# Minibinder design against a Tepidibacillus dehydrogenase

The target is a dehydrogenase from Tepidibacillus.

Target sequence: MLSIGEITAREHIYQFLTSMLLKEPTPELIQGLVDTLPYLKEIFAEEVSFDEWDQIIQNYQNGVKTIEELQQDFYDLFFVPTSGRYSPAVESIVIYNKMWGEIEVELANRYEAAQFVPENLDIYTPFKQLGMSDLFGYQLGYMAHLCGMETYSSMDVRGKIQEEELGMLEQHLIPFIAKYRESFDLDAQGTIYRVLIELIQQFIEMDRELILNSGVISYA

Starting binder sequence: MNTVDIEAVATSPDGEERTRTYTTTEDDDSDDALNLTIAQYFLYAVRQFLYLDPDWLDDGDRVDVELTATMTNEDGDESTETESRTKKGIADDN

Modelled complex:
Amino acid sequence: MLSIGEITAREHIYQFLTSMLLKEPTPELIQGLVDTLPYLKEIFAEEVSFDEWDQIIQNYQNGVKTIEELQQDFYDLFFVPTSGRYSPAVESIVIYNKMWGEIEVELANRYEAAQFVPENLDIYTPFKQLGMSDLFGYQLGYMAHLCGMETYSSMDVRGKIQEEELGMLEQHLIPFIAKYRESFDLDAQGTIYRVLIELIQQFIEMDRELILNSGVISYA
Amino acid sequence: MNTVDIEAVATSPDGEERTRTYTTTEDDDSDDALNLTIAQYFLYAVRQFLYLDPDWLDDGDRVDVELTATMTNEDGDESTETESRTKKGIADDN
């Protein structure tokens, strides 16, 4: 059974990952990364190399790399098809090579049932205008929302929420990121997003194991 | 190497139109590759019409965005796919 402290830590990590993926880089966002980095290194030191992040942060702090250059990486990866490294993080595009599939509807229905409203997230406006429920960052935000619901729910309700979290991990998040990384690691080379996506993969795999080992889900 | 020409048209509730065109290349001449190209440029077009150039829209306007992609192979044969969606114009967010 997960403690409230474990649930809250999961919620905060999902919120951090959502922000890093869906917000345009600002000095404040980068300071948030710097402030969080010691904690992430403590948890993921054996799974993730943070050397690339350390170098990018140092280059930014020393003026070798500007905030505008960090912002351009964000646009080039997620919005600009002619950038040469365009890699939109949309499940229907990555998994099914199209938009507007059954996955978008399924996820919209999940969000509505749990009262998750992606449009209320404080994120880069074009993602809200696009409004695709299967945006990977929305799925991470949904996981944070579910973790938040656990903190004020009875034990029986927590079990049902964790079934939903596990379903999201197994049916959507983990299959997506495994496929996405096949080309993304090269496309994102030299950007904050290469380490970010590696970190996300390690965290969601850890989270799946944490939920399974809590004994909430019965396989019989 | 195949050429893909994309026309993106956004139409406001008042019937005003904005048009952008793009050209790219694609090695795969399948319908699946053409549909993927439309999906990729749809994200780009939404940003261009609704975020970077919003002055033609009122806040909360529902905008029809239509992308038409025409692939021309090396023999000059053409294939065309079209997708259309209605999106909400959020002129100023925060």

All structures and binding outcomes here are computed predictions, with no affinity measurements behind them.

Round 1. Q40M and R47W change the binder's helix, where Q40 touches target Y86 and shares a backbone hydrogen bond with it, while R47 lies against target Y75, F79 and P126 and hydrogen-bonds to Y124. The pair is predicted to boost binding greatly, and this design becomes the running best. M40 keeps both interactions with target Y86 and adds P88. W47 meets target F79, P126 and L130 and hydrogen-bonds to Q129, while several neighboring contacts rearrange. Greasier side chains probably suit this surface of aromatic rings and prolines, though neither mutation can be credited alone.

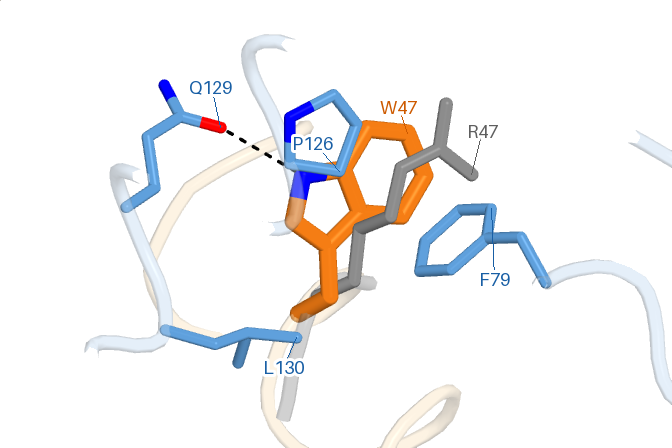
R47W is shown with target F79, P126, Q129 and L130, with the old side chain in gray, the new one in orange and target residues in blue. Only one of the repeated predictions is pictured each time, with dashes for its possible hydrogen bonds; the description keeps to bonds found in a majority of the models.

Round 2. G89Y puts a ring on the binder's fourth strand, where glycine has no lasting target contact. The mutation is predicted to boost binding and is carried forward. Y89 only grazes target Q129, but helix contacts shift: binder Y44 gains target V80 and binder W47 gains target Y75, while binder Y41 loses a hydrogen bond to the backbone of target P81. The benefit may be indirect, perhaps from replacing a flexible glycine.

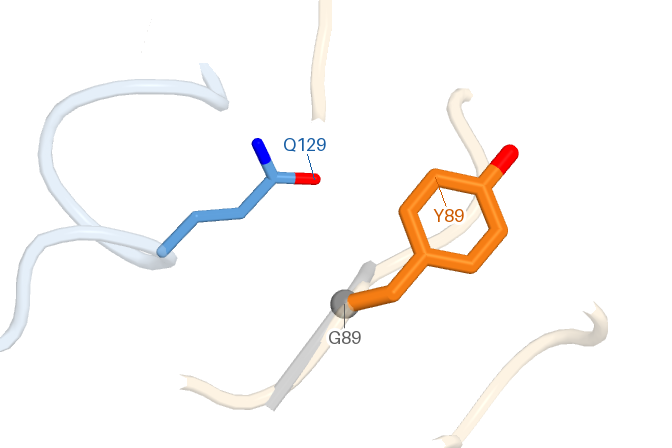
G89Y is shown near target Q129, with the old binder laid onto the new pose.

Round 3. T37V swaps a hydroxyl for a methyl at a binder helix position with no persistent target contact. Predicted binding is about the same, so the running best keeps T37. Valine also stays clear of the target, which probably explains why the swap matters little.

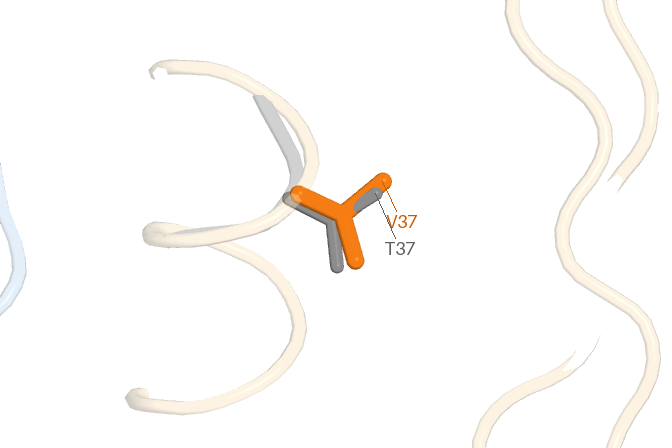
T37V is shown with no target residue close enough to be drawn.

Round 4. L50S replaces a binder helix leucine that rests against target Q129. This is predicted to diminish binding sharply, and L50 stays. Serine hardly reaches target Q129. Binder V46 and Y89 move against that glutamine, but binder I90 loses its packing there and binder Y51 loses target T125. Leucine's nonpolar bulk likely holds this end of the interface together.

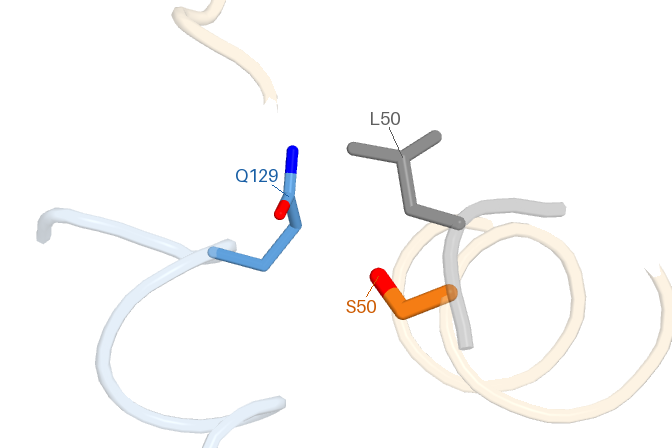
L50S is shown beside target Q129.

Round 5. R85Q alters the binder's fourth strand, where arginine lies against target W100. The change is predicted to diminish binding and is set aside. Glutamine still touches the same tryptophan, so the contacts alone do not explain the result. One possibility is that the indole ring prefers arginine's flat, positively charged tip to a shorter, neutral amide.

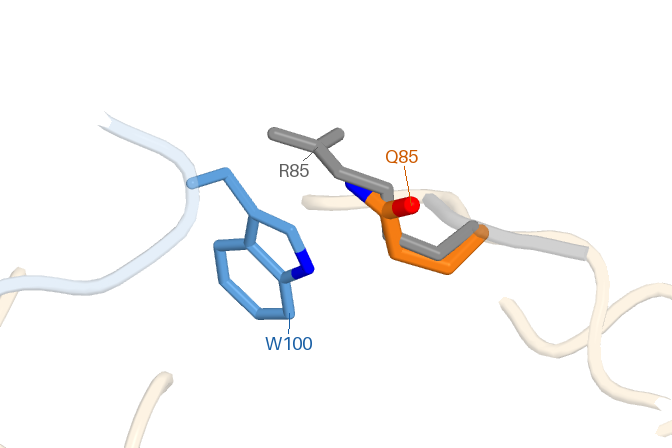
R85Q is shown with target W100.

Round 6. F42M exchanges a binder helix ring, in contact with target M99 and W100, for a flexible chain. The running best keeps F42, as the mutation is predicted to diminish binding. M42 retains target W100 but loses M99. Binder A39 also parts from target I93, and binder M40 loses its backbone hydrogen bond to target Y86. The rigid ring may help seat this whole stretch of helix.

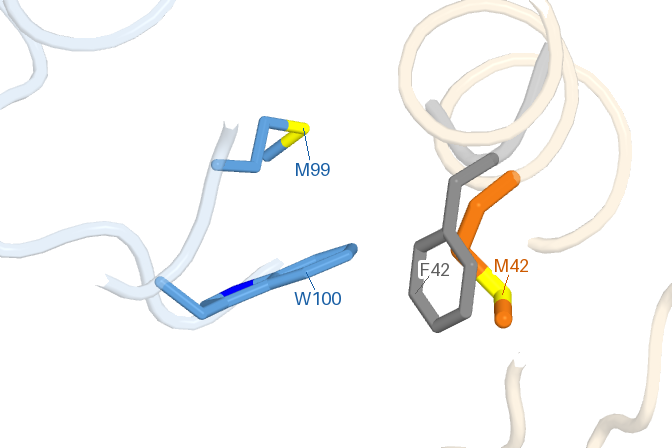
F42M is shown with target M99 and W100.

Round 7. Y41D places an acid in the binder's helix where tyrosine leans on target P81. It is predicted to diminish binding greatly and is dropped. Aspartate only brushes target P81 and Y86, and the pose shifts. Some contacts form, including binder Y22 with target T82, but binder A39, Y44 and W47 lose target M99, V80 and Y75, respectively. Aromatic faces pair well with proline, and a short, charged side chain is probably a poor substitute.

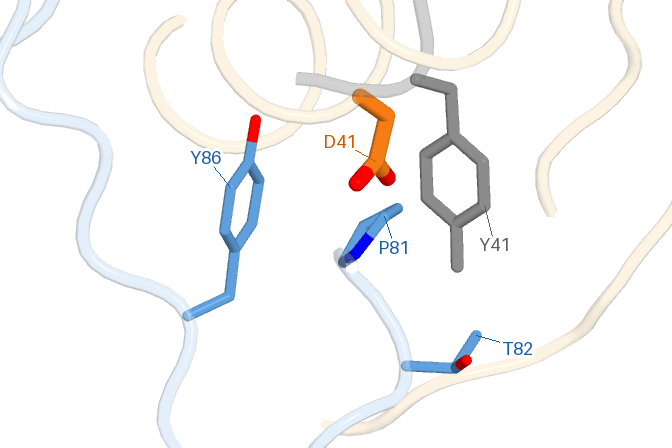
Y41D is shown with target P81, T82 and Y86.

Round 8. D32N removes the charge from a binder helix residue that just skims target N97. The prediction is for diminished binding, so D32 remains. Asparagine makes the same faint contact, and binder V46 gains target Q129, neither of which accounts for the loss. The negative charge might matter at longer range or help stabilize the start of the helix.

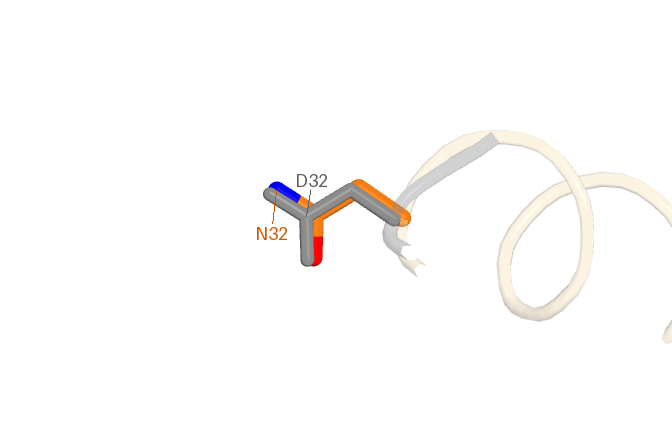
D32N is shown with no target residue near enough to appear.

Round 9. K87A shortens a lysine on the binder's fourth strand that touches target L130 and hydrogen-bonds to its backbone. This mutation is predicted to boost binding and joins the running best. Alanine makes only glancing contact with target Q129, but binder K88 now forms a backbone-to-backbone hydrogen bond with that residue. Binder F42 also gains target L130, and binder L43 gains target F79. Removing the long side chain seems to let the binder settle closer, outweighing the lost bond.

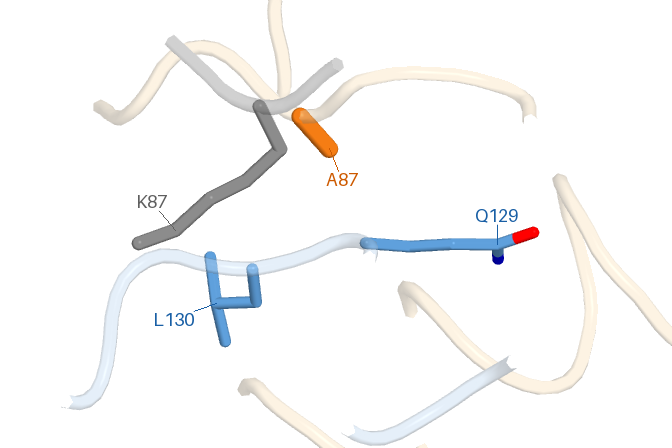
K87A is shown with target Q129 and L130.

Round 10. K88V changes the next binder residue, whose backbone bonds to that of target Q129. Predicted binding is essentially unchanged, and K88 is retained. Valine makes the same hydrogen bond, which suggests that the main chain does the work here.

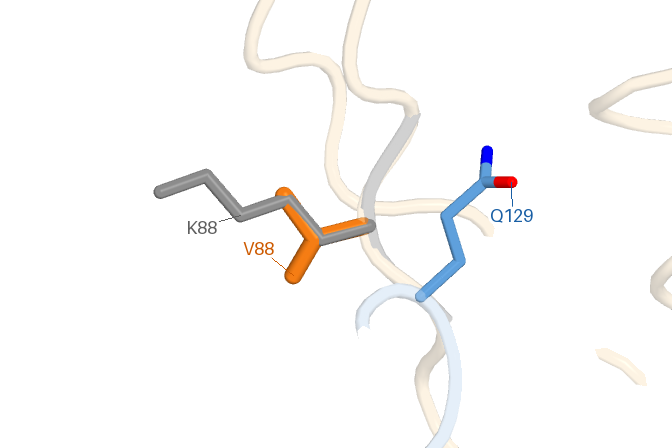
K88V is shown beside target Q129.

Round 11. Y89I replaces the binder strand tyrosine that lightly touches target Q129. The swap is predicted to diminish binding steeply and is not adopted. Isoleucine has no stable target contact. Although the helix gains a few contacts elsewhere, binder W47 loses target Y75 and V80, along with the hydrogen bond it makes to target Y124 in the running best. Isoleucine generally suits strands, so strand stability alone is an unlikely explanation. Together with round 2, this suggests that tyrosine indirectly helps position binder W47.

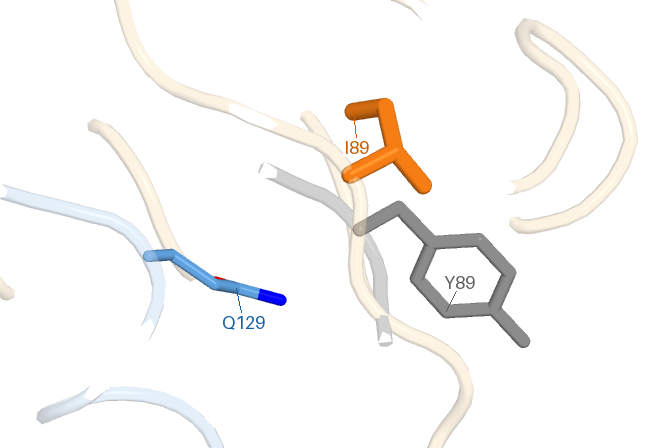
Y89I is shown near target Q129.

Round 12. W47Y and R85K are made together. Binder W47 sits among target Y75, F79, V80 and P126 and hydrogen-bonds to Y124, while binder R85 lies against target W100. The combination is predicted to diminish binding greatly, and neither mutation is kept. Y47 holds only target F79 and P126, whereas K85 touches target W100 and L130. The smaller ring plausibly underfills its site, but its effect cannot be separated from that of the lysine.

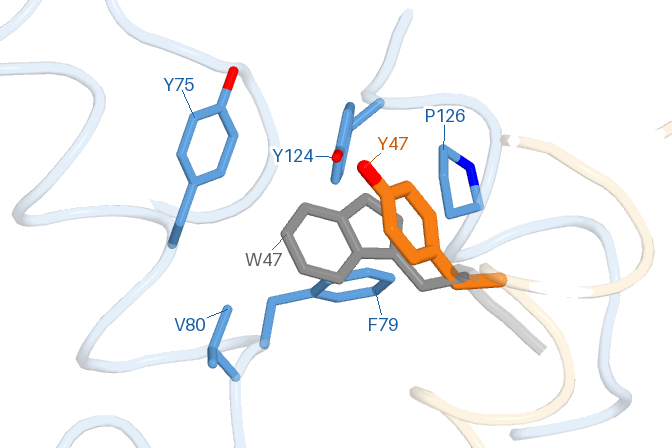
W47Y is shown with target Y75, F79, V80, Y124 and P126.

Round 13. R85M substitutes a nonpolar chain for the binder arginine next to target W100. R85 again stays, because the mutation is predicted to diminish binding by a wide margin. Methionine still touches target W100, and a few new contacts appear elsewhere, but binder F42 loses target L130 and binder W47 loses target Y75 and V80. As with glutamine, simply reaching the ring appears insufficient, which fits a cation–π role for arginine.

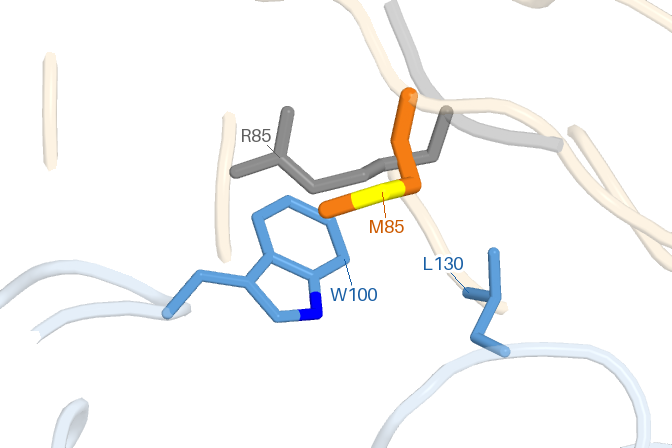
R85M is shown with target W100 and L130.

Round 14. Y51W enlarges a binder helix ring that covers target Y124, T125 and P126. Binding is predicted to hold roughly steady, leaving the running best as it is. Tryptophan covers the same residues and adds a hydrogen bond to target Y124. Either ring apparently suffices, and the new bond may merely replace one with water.

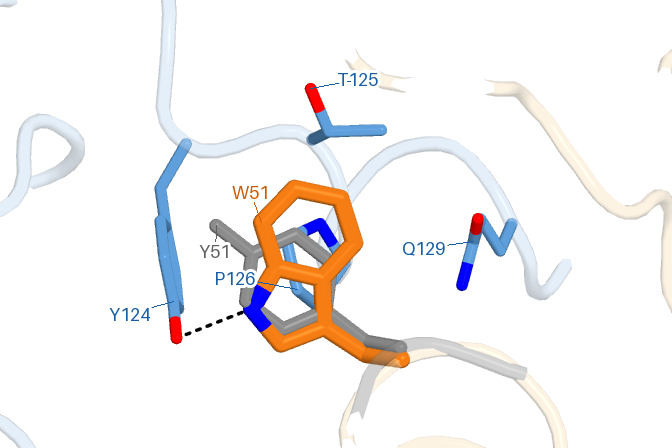
Y51W is shown with target Y124, T125, P126 and Q129.

Round 15. Y44F strips the hydroxyl from a binder helix tyrosine resting on target V80 and P81. Little change in binding is predicted, and Y44 is kept. Phenylalanine preserves both contacts, so the ring probably matters more than the hydroxyl.

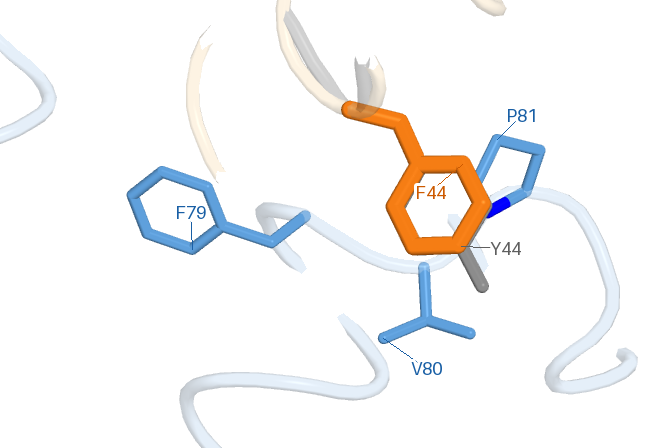
Y44F is shown with target F79, V80 and P81.

The best design overall comes from round 9 and carries Q40M, R47W, K87A and G89Y. Together these mutations are predicted to boost binding greatly over the start, and the interface is modelled with confidence.

Final binder sequence: MNTVDIEAVATSPDGEERTRTYTTTEDDDSDDALNLTIAMYFLYAVWQFLYLDPDWLDDGDRVDVELTATMTNEDGDESTETESRTAKYIADDN

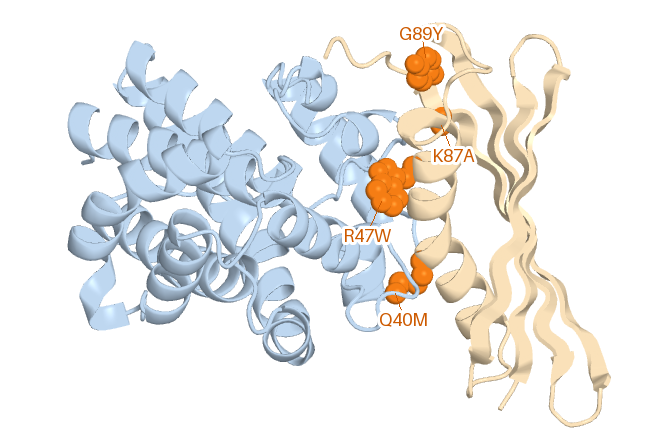
The whole final complex is shown with the target in pale blue, the binder in pale orange and the side chains that differ from the start as orange spheres.

Against this target, the predictions favor a binder helix with a nonpolar, largely aromatic face. Binder M40 meets target Y86 and P88, and binder W47 fills the site lined by target Y75, F79, V80 and P126, although their benefit is seen only as a pair. Rings are favored at binder position 41, against target P81, and at 42, against target W100 and L130, as is leucine at 50, against target Q129. Binder position 44 accepts tyrosine or phenylalanine, and 51 accepts tyrosine or tryptophan.

On the binder's fourth strand, the predictions favor arginine at 85 beside target W100, a small residue at 87, a backbone at 88 free to bond with target Q129, and tyrosine at 89. They argue against small polar residues at binder positions 41 and 50, methionine at 42, neutral replacements at 85, isoleucine at 89, asparagine at 32, and the pairing of W47Y with R85K.